# Reading a nanobody interface on a Pontibacter GOLD domain-containing protein

The target, a GOLD domain-containing protein from Pontibacter: MIRIFCLLALIALSTSSCSKEDSEPPAQERPAPTVRVEAPATAQLGETVSIEVYFQVNGGCGQFGSFDVSTTGKETTMRVVAKYKGTICTDDLPIRKATYTFRPTEAGTYTFRFRSTPQVGFIVTTIQVEAS

The starting nanobody: EVQLVESGGGLVKPGGSLRLSCAASGFTFSTYEMAWFRQAPGKEREFVSAIESGGYTWYADSVKGRFTISRDNAKNSLYLQMNSLRAEDTAVYYCAARPPGSNGPDDYYWGQGTLVTVSS

Predicted starting complex, target first:
Amino acid sequence: MIRIFCLLALIALSTSSCSKEDSEPPAQERPAPTVRVEAPATAQLGETVSIEVYFQVNGGCGQFGSFDVSTTGKETTMRVVAKYKGTICTDDLPIRKATYTFRPTEAGTYTFRFRSTPQVGFIVTTIQVEAS
Amino acid sequence: EVQLVESGGGLVKPGGSLRLSCAASGFTFSTYEMAWFRQAPGKEREFVSAIESGGYTWYADSVKGRFTISRDNAKNSLYLQMNSLRAEDTAVYYCAARPPGSNGPDDYYWGQGTLVTVSS
Repeated sequence: MIRIFCLLALIALSTSSCSKEDSEPPAQERPAPTVRVEAPATAQLGETVSIEVYFQVNGGCGQFGSFDVSTTGKETTMRVVAKYKGTICTDDLPIRKATYTFRPTEAGTYTFRFRSTPQVGFIVTTIQVEAS
Repeated sequence: EVQLVESGGGLVKPGGSLRLSCAASGFTFSTYEMAWFRQAPGKEREFVSAIESGGYTWYADSVKGRFTISRDNAKNSLYLQMNSLRAEDTAVYYCAARPPGSNGPDDYYWGQGTLVTVSS
């Protein structure tokens, strides 16, 4: 419940939200650059495969939110979307970790591209999925 | 042939503003990642800002809050609005373009650059 129902008297500032009854503002979401991944080089068809994704957040209030994923055939491009909650945060650049899993239904070479900074571009890894 | 032509550089006093433009041709502009880099005399070329084909933007820490990147896909044009300019912003500014599916910084096409000088 995020709606604001009261008007504040202006005090040299433009109108602003008054306090919200028992509500918390939504977490801000921002892309976070992937800095490293750990994945197996091979997997078996039908096996659940885990990829550990390390990403950098801007301050201590940044945490994993979701993966934004696009897959065509055996090529998957993704980025981490971080969520920021709170008003008093450290000003460091912590590295967080999240796990991506998938279960291949075809044998062959799977390519995963993880969006990093523009200077790096993508961190790319491949997994050879073998037929059983 | 990919062509990138920068304009809008010049001499400006500290605290001033400039707007750089980059006219692009020879590729499908709306599908490319576009970027600005800069190179000060005697230094390596450094990243300034980028805008993805979907519109998400990136900024180097040194320019965040002062510079704004934008694109106009209908005009095949990339822009950099530079406010609150400082002496350390003095550099040749390069427009850069990277095709969809490229994996790293070595895949940029480069313009010839436009000089920005910030001096009192």

Numbering runs sequentially along each chain, without an antibody scheme. All structures and outcomes here come from computed predictions, not from measured affinities.

The target site combines strand residues, including R30, P31, R79, R113, R115 and F122, with loop residues, including P33 and the stretch from S116 to G121. It offers positive charges beside nonpolar rings.

In the starting binder, E33 in CDR1 forms a salt bridge with target R115, and E52 in CDR2 pairs with both R79 and R115. Binder F47, A50 and W58 surround target P118, whose backbone accepts a hydrogen bond from binder R98. Further along CDR3, the binder meets target R113, Q119 and F122.

Each candidate is compared with its parent, the best design so far. Its edits carry forward only if it comes out ahead.

## The CDR2 and CDR3 contacts

What happens when the binder takes Y56F and G104E? The modelled interaction gets much weaker. In the parent, Y56 rests on target P31 and G104 grazes target V120 and G121, but the candidate has no reliable placement. Losing a hydroxyl may matter, as may putting a charged side chain where glycine sat close to the target loop.

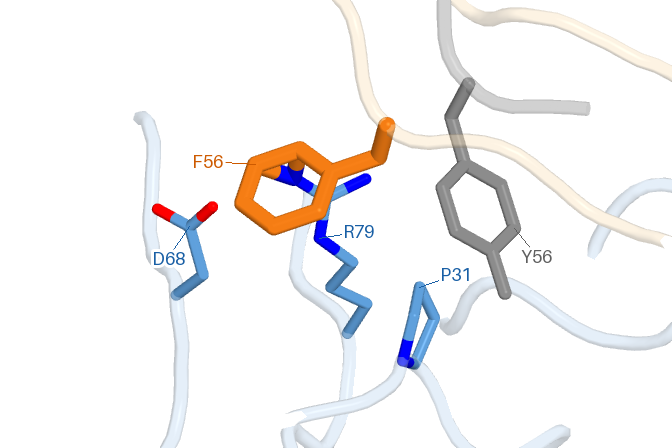
Binder Y56F near target P31, D68 and R79, with the old side chain gray, the new one orange and target residues blue. Throughout, dashed lines are the polar contacts of just the one model drawn; some don't hold up in repeat predictions, and the text doesn't count them.

How does E52W fare together with N103L? The pair is strongly disfavored by the calculation. Binder E52 pairs with two target arginines, while N103 hydrogen-bonds to target R113 and, backbone to backbone, to F122. Neither replacement offers the same side-chain chemistry, which may be why no dependable pose emerges.

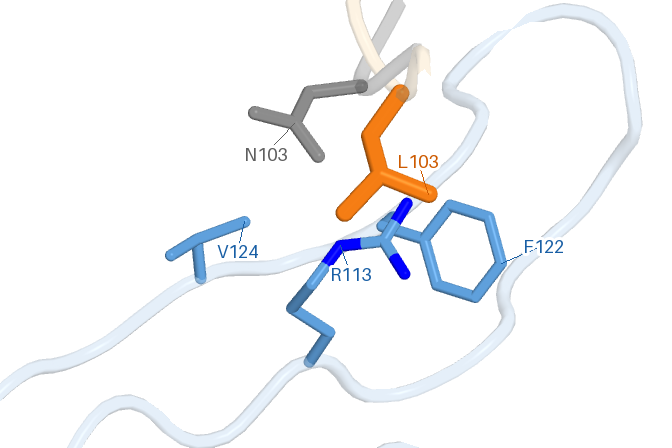
Binder N103L, laid onto the parent's pose, beside target R113, F122 and V124.

What do G101A and N103I do within CDR3? This candidate comes out behind in the prediction. Binder G101 has no steady target contact, and isoleucine cannot reproduce N103's hydrogen bond to target R113. The new pose is uncertain, so that bond and reduced loop flexibility are only possible explanations.

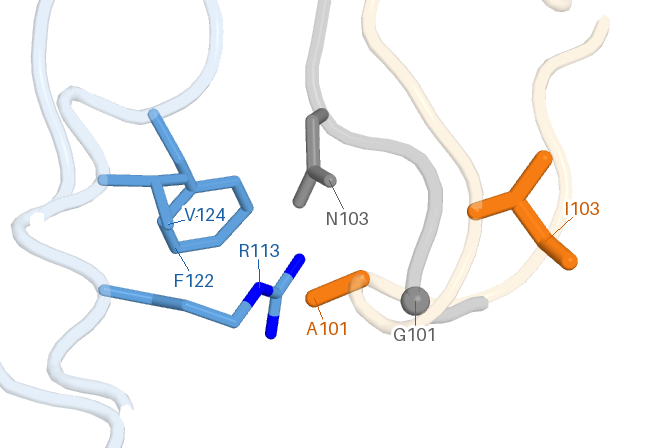
Binder N103I and G101A on the parent's pose, with target R113, F122 and V124.

## Around target R115 and P118

How does the site respond to E33W with A50Y? The candidate is expected to be a much weaker binder. The parent's E33 pairs with target R115, and its small A50 fits against target P118. The edits remove a charge and add two bulky rings that plausibly crowd the site, though the model cannot place them with confidence.

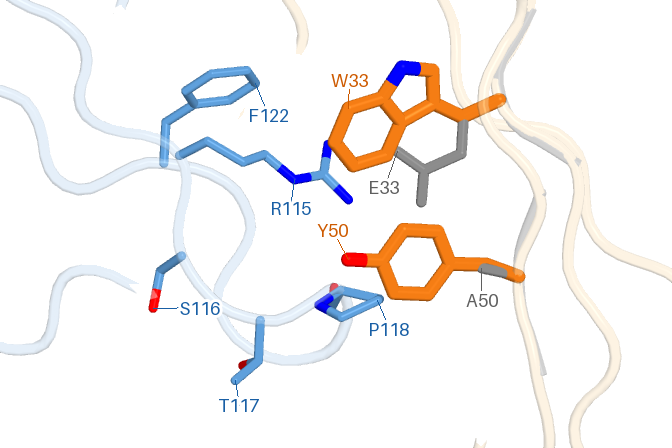
Binder E33W and A50Y on the parent's pose, near target R115, T117 and P118.

What follows from W58Y and N103S? The prediction puts this pair far behind. Binder W58 spans target P33, T117 and P118, and N103 reaches target R113. Tyrosine stays aromatic and serine stays polar, but both are smaller and may fall short of those partners. No trustworthy pose is available to check this.

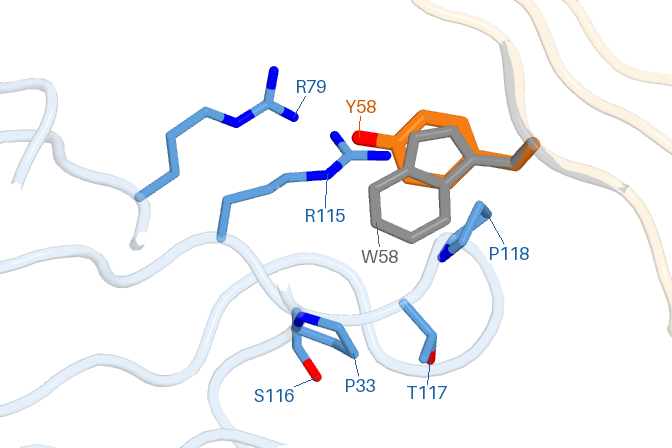
Binder W58Y on the parent's pose, facing target P33, T117 and P118.

Where does W58E with G101A land? The calculation strongly disfavors it. Glutamate is a poor chemical substitute for the broad tryptophan ring against the target's prolines, whereas binder G101 has no regular contact to lose. That suggests a packing problem, but the pose is unresolved and neither edit is tested alone.

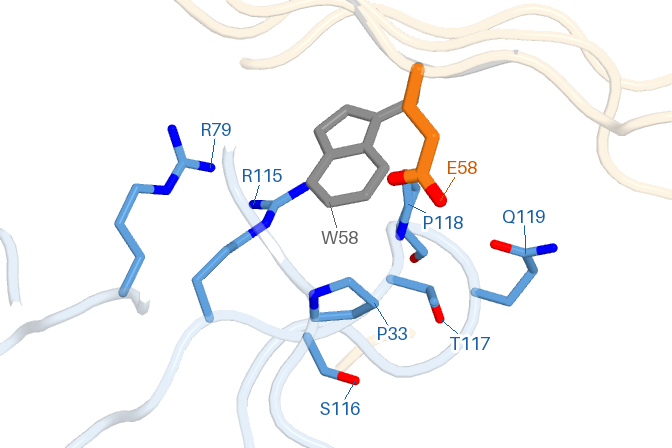
Binder W58E overlaid on the parent's pose, near target P33, T117 and P118.

What comes of two tyrosines, A50Y and E52Y? The modelled interaction gets weaker. One ring replaces the methyl group against target P118, and the other replaces the acid paired with target R79 and R115. Crowding and lost charge pairing are both reasonable inferences, although the new contacts cannot be established.

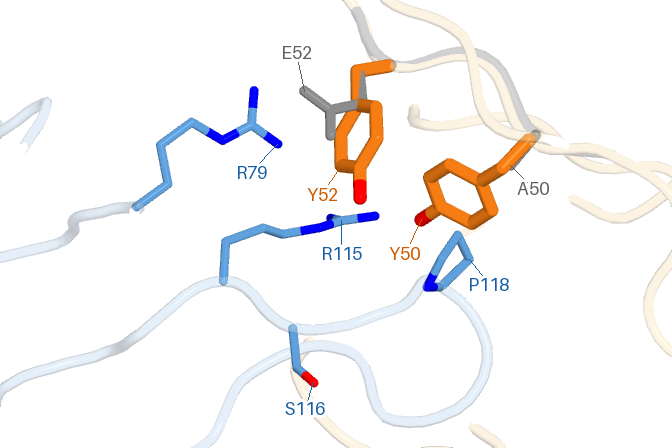
Binder E52Y and A50Y on the parent's pose, with target R79, R115 and P118.

What if two side chains are shortened, through E52D and N103S? The candidate falls far behind in the prediction. Aspartate keeps the charge that suits target R79 and R115 but is one carbon shorter, and serine may miss the bond to target R113. With no settled pose, insufficient reach remains a hypothesis.

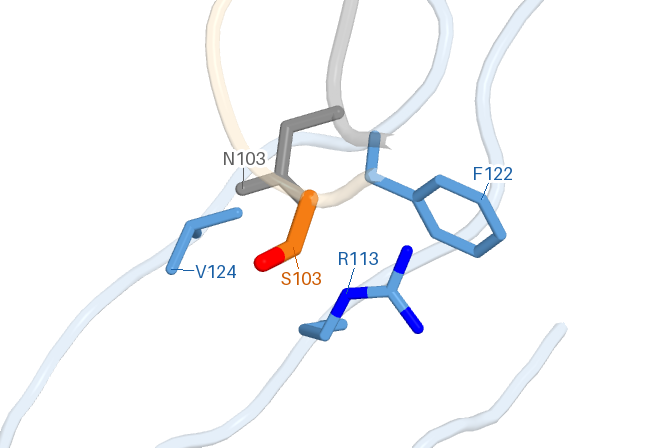
Binder N103S on the parent's pose, beside target R113, F122 and V124.

## CDR3 beside target F122

How do N103Y and P105K compare with the parent? The modelled interaction gets stronger, and this candidate becomes the parent. Binder Y103 trades asparagine's hydrogen bond to target R113 for packing against R113 and F122, keeping the backbone bond to F122. An aromatic ring suits both a flat arginine head and another ring.

At binder position 105, contact shifts from target Q119 to V120. Elsewhere, binder Y56 gains contact with target R30, and binder R98 no longer sits close to the like-charged target R115. Any of these changes could contribute.

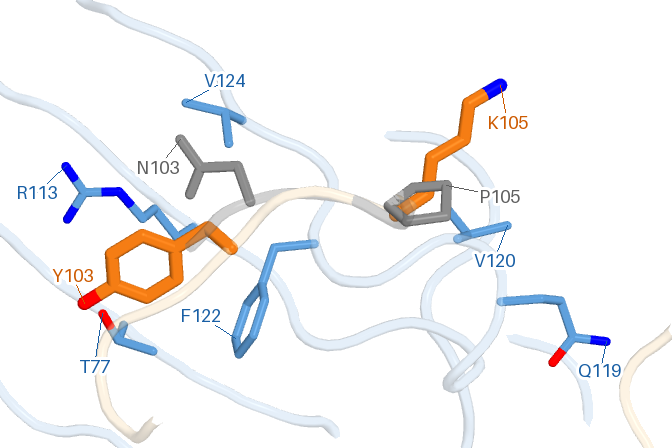
Binder N103Y and P105K with target R113, Q119, V120 and F122.

What is the effect of S102G with K105P, which restores the proline? The pair is favored by the calculation, and both edits carry forward. Binder position 102 only brushes target F122 before and after, while P105 exchanges lysine's packing on target V120 for light contact with Q119 and V120. The contacts do not explain the gain, though glycine and proline might help shape the loop.

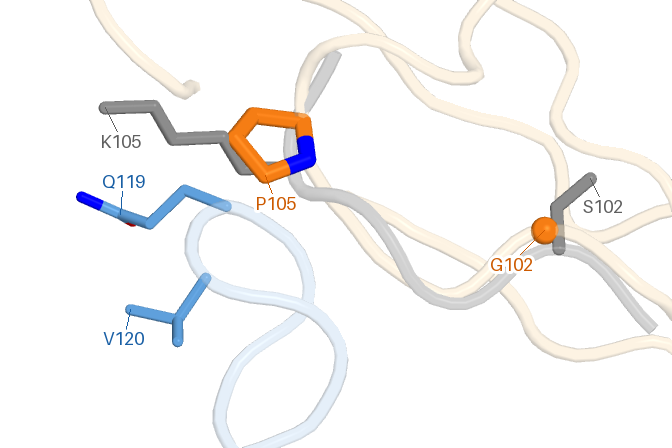
Binder K105P and S102G with target Q119 and V120.

How does G54P fare alongside Y103N? A much weaker binder is expected, so the parent stays. Binder position 54 has no steady contact either way. N103 still touches target F122 and bonds to its backbone, but the packing on target R113 disappears. Binder E52 also loses its salt bridge to target R115, and binder Y108 loses a hydrogen bond to the backbone of target P118. The missing ring may be responsible, or proline may distort CDR2.

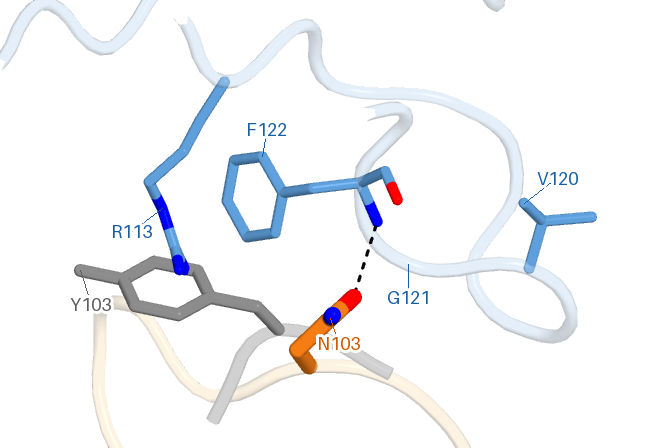
Binder Y103N beside target R113, V120, G121 and F122.

What do A50E and Y103W bring? They put the candidate far behind in the prediction. A charged group replaces the alanine against nonpolar target P118, and a larger ring replaces the tyrosine against target R113 and F122. Either might fit poorly, and the model finds no convincing arrangement.

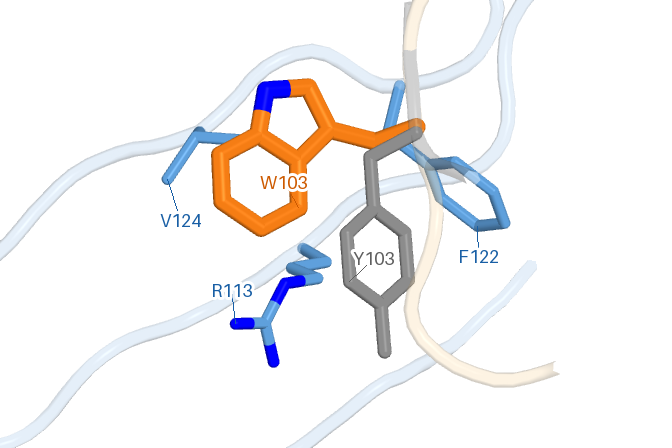
Binder Y103W with target R113, F122 and V124.

## The target's arginines and neighboring prolines

What happens with E52G and W58F? The modelled interaction becomes far weaker. Glycine cannot form the parent's salt bridges to target R79 and R115, and phenylalanine offers less surface to target P33, T117 and P118. Both losses could contribute, but the candidate's placement is unreliable.

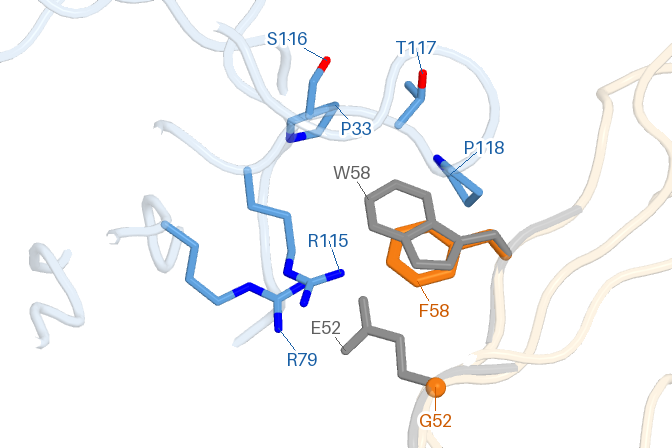
Binder W58F and E52G on the parent's pose, near target P33, R79, R115 and P118.

How does E52D behave when paired with P105N? It is heavily disfavored by the calculation. The parent's P105 only skims target Q119 and V120, whereas its E52 holds two salt bridges. No clear pose results. Both candidates carrying E52D fall far behind, suggesting that length matters as well as charge, although each includes a second edit.

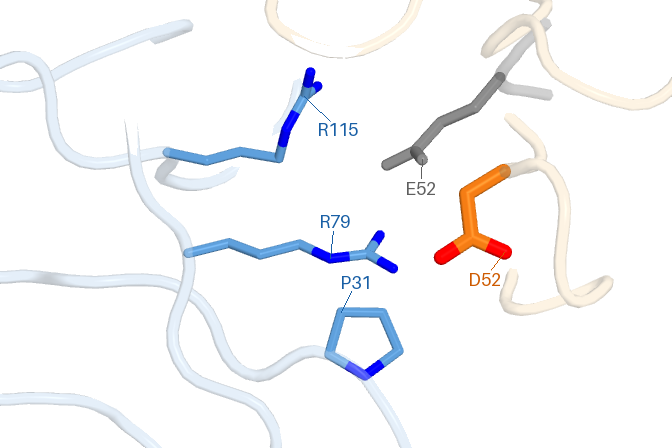
Binder E52D near target P31, R79 and R115.

Where do E52K and Y56H leave the design? It is expected to be a far weaker binder. Lysine brings a positive charge to the position facing target R79 and R115, and histidine puts a more polar ring at the contact with target P31. Repulsion is a plausible cause, though the new geometry is uncertain.

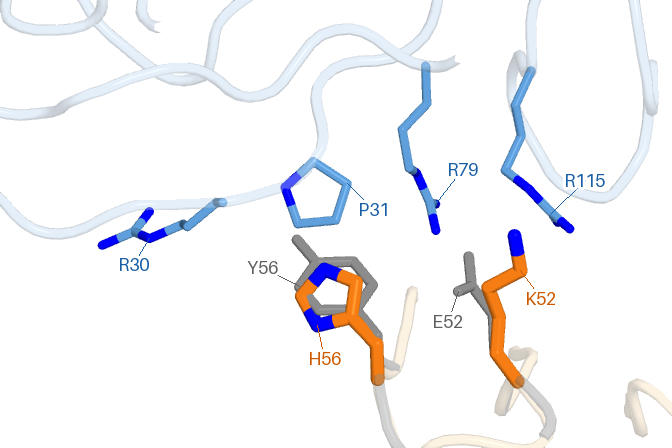
Binder E52K and Y56H on the parent's pose, with target R30, P31, R79 and R115.

What results from Y56V with Y108W? This candidate comes out ahead in the prediction and becomes the parent. Binder V56 still rests on target P31, so a compact nonpolar side chain can make that contact. W108 only grazes target P118, giving up Y108's hydrogen bond to its backbone. These contacts leave the gain unexplained, and neither edit can take the credit alone.

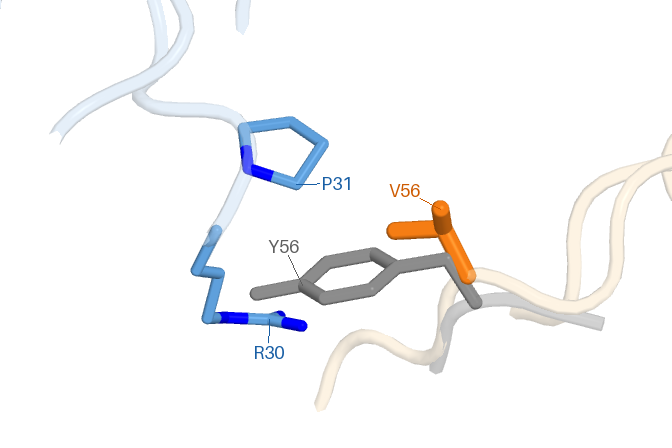
Binder Y56V beside target R30 and P31.

How does the parent respond to E33R and G102I? The modelled interaction gets much weaker. Arginine replaces the acid paired with target R115, and a branched side chain replaces the glycine that brushes target F122. Charge repulsion and loop strain are both possible, with no credible pose to distinguish them.

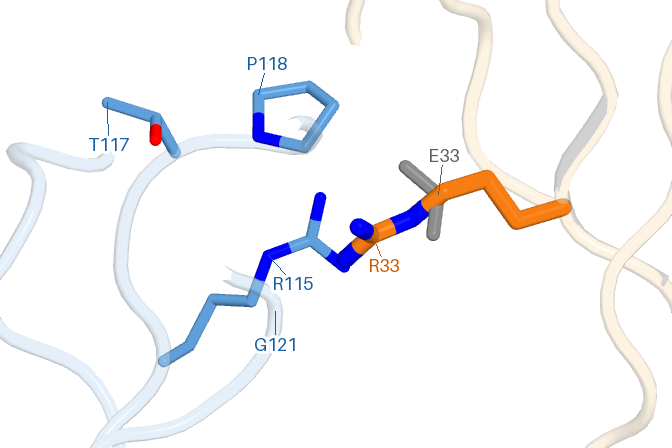
Binder E33R on the parent's pose, near target R115, T117, P118 and G121.

## The whole interface

The best design overall is the candidate made with Y56V and Y108W. It differs from the start by Y56V, S102G, N103Y and Y108W, and comes out far ahead of it in the prediction.

Its sequence: EVQLVESGGGLVKPGGSLRLSCAASGFTFSTYEMAWFRQAPGKEREFVSAIESGGVTWYADSVKGRFTISRDNAKNSLYLQMNSLRAEDTAVYYCAARPPGGYGPDDWYWGQGTLVTVSS

Its confidently modelled interface keeps the starting salt bridges and the packing around target P118, and includes a hydrogen bond from the backbone of binder T57 to target R30. Binder R98 still bonds to the backbone of target P118 and again lies near target R115, so that like-charge pairing appears tolerable.

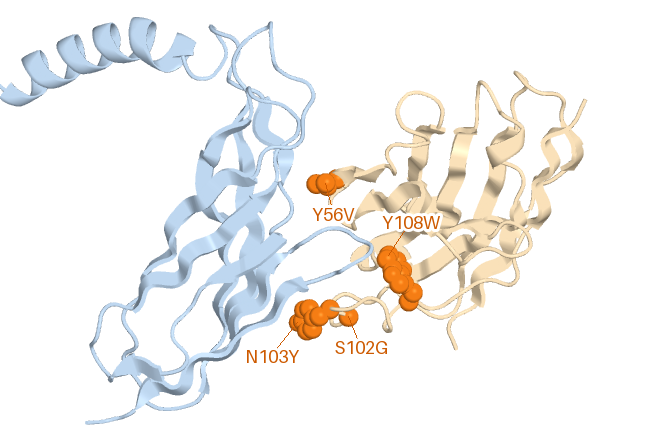
The final complex, with the target pale blue, the binder pale orange and side chains that differ from the start as orange spheres.

For this target, the predictions favor glutamates at binder positions 33 and 52, facing target R115 and, for E52, R79 as well. Around target P118, they favor keeping the binder's aromatic F47, small A50 and broad W58. In CDR3, the leading designs use Y103 to pack against target R113 and F122 while holding a backbone bond to F122. Binder V56, G102, P105 and W108 belong to the favored combination, though their separate contributions are unknown.

The calculation disfavors candidates that remove or reverse either acidic charge, shorten E52, put bulk or charge at binder position 50, or shrink W58. Because every edit is tested with a partner, these are patterns across candidates: the predictions favor acids that reach the target's arginines, close nonpolar packing on its prolines, and a tyrosine beside its F122.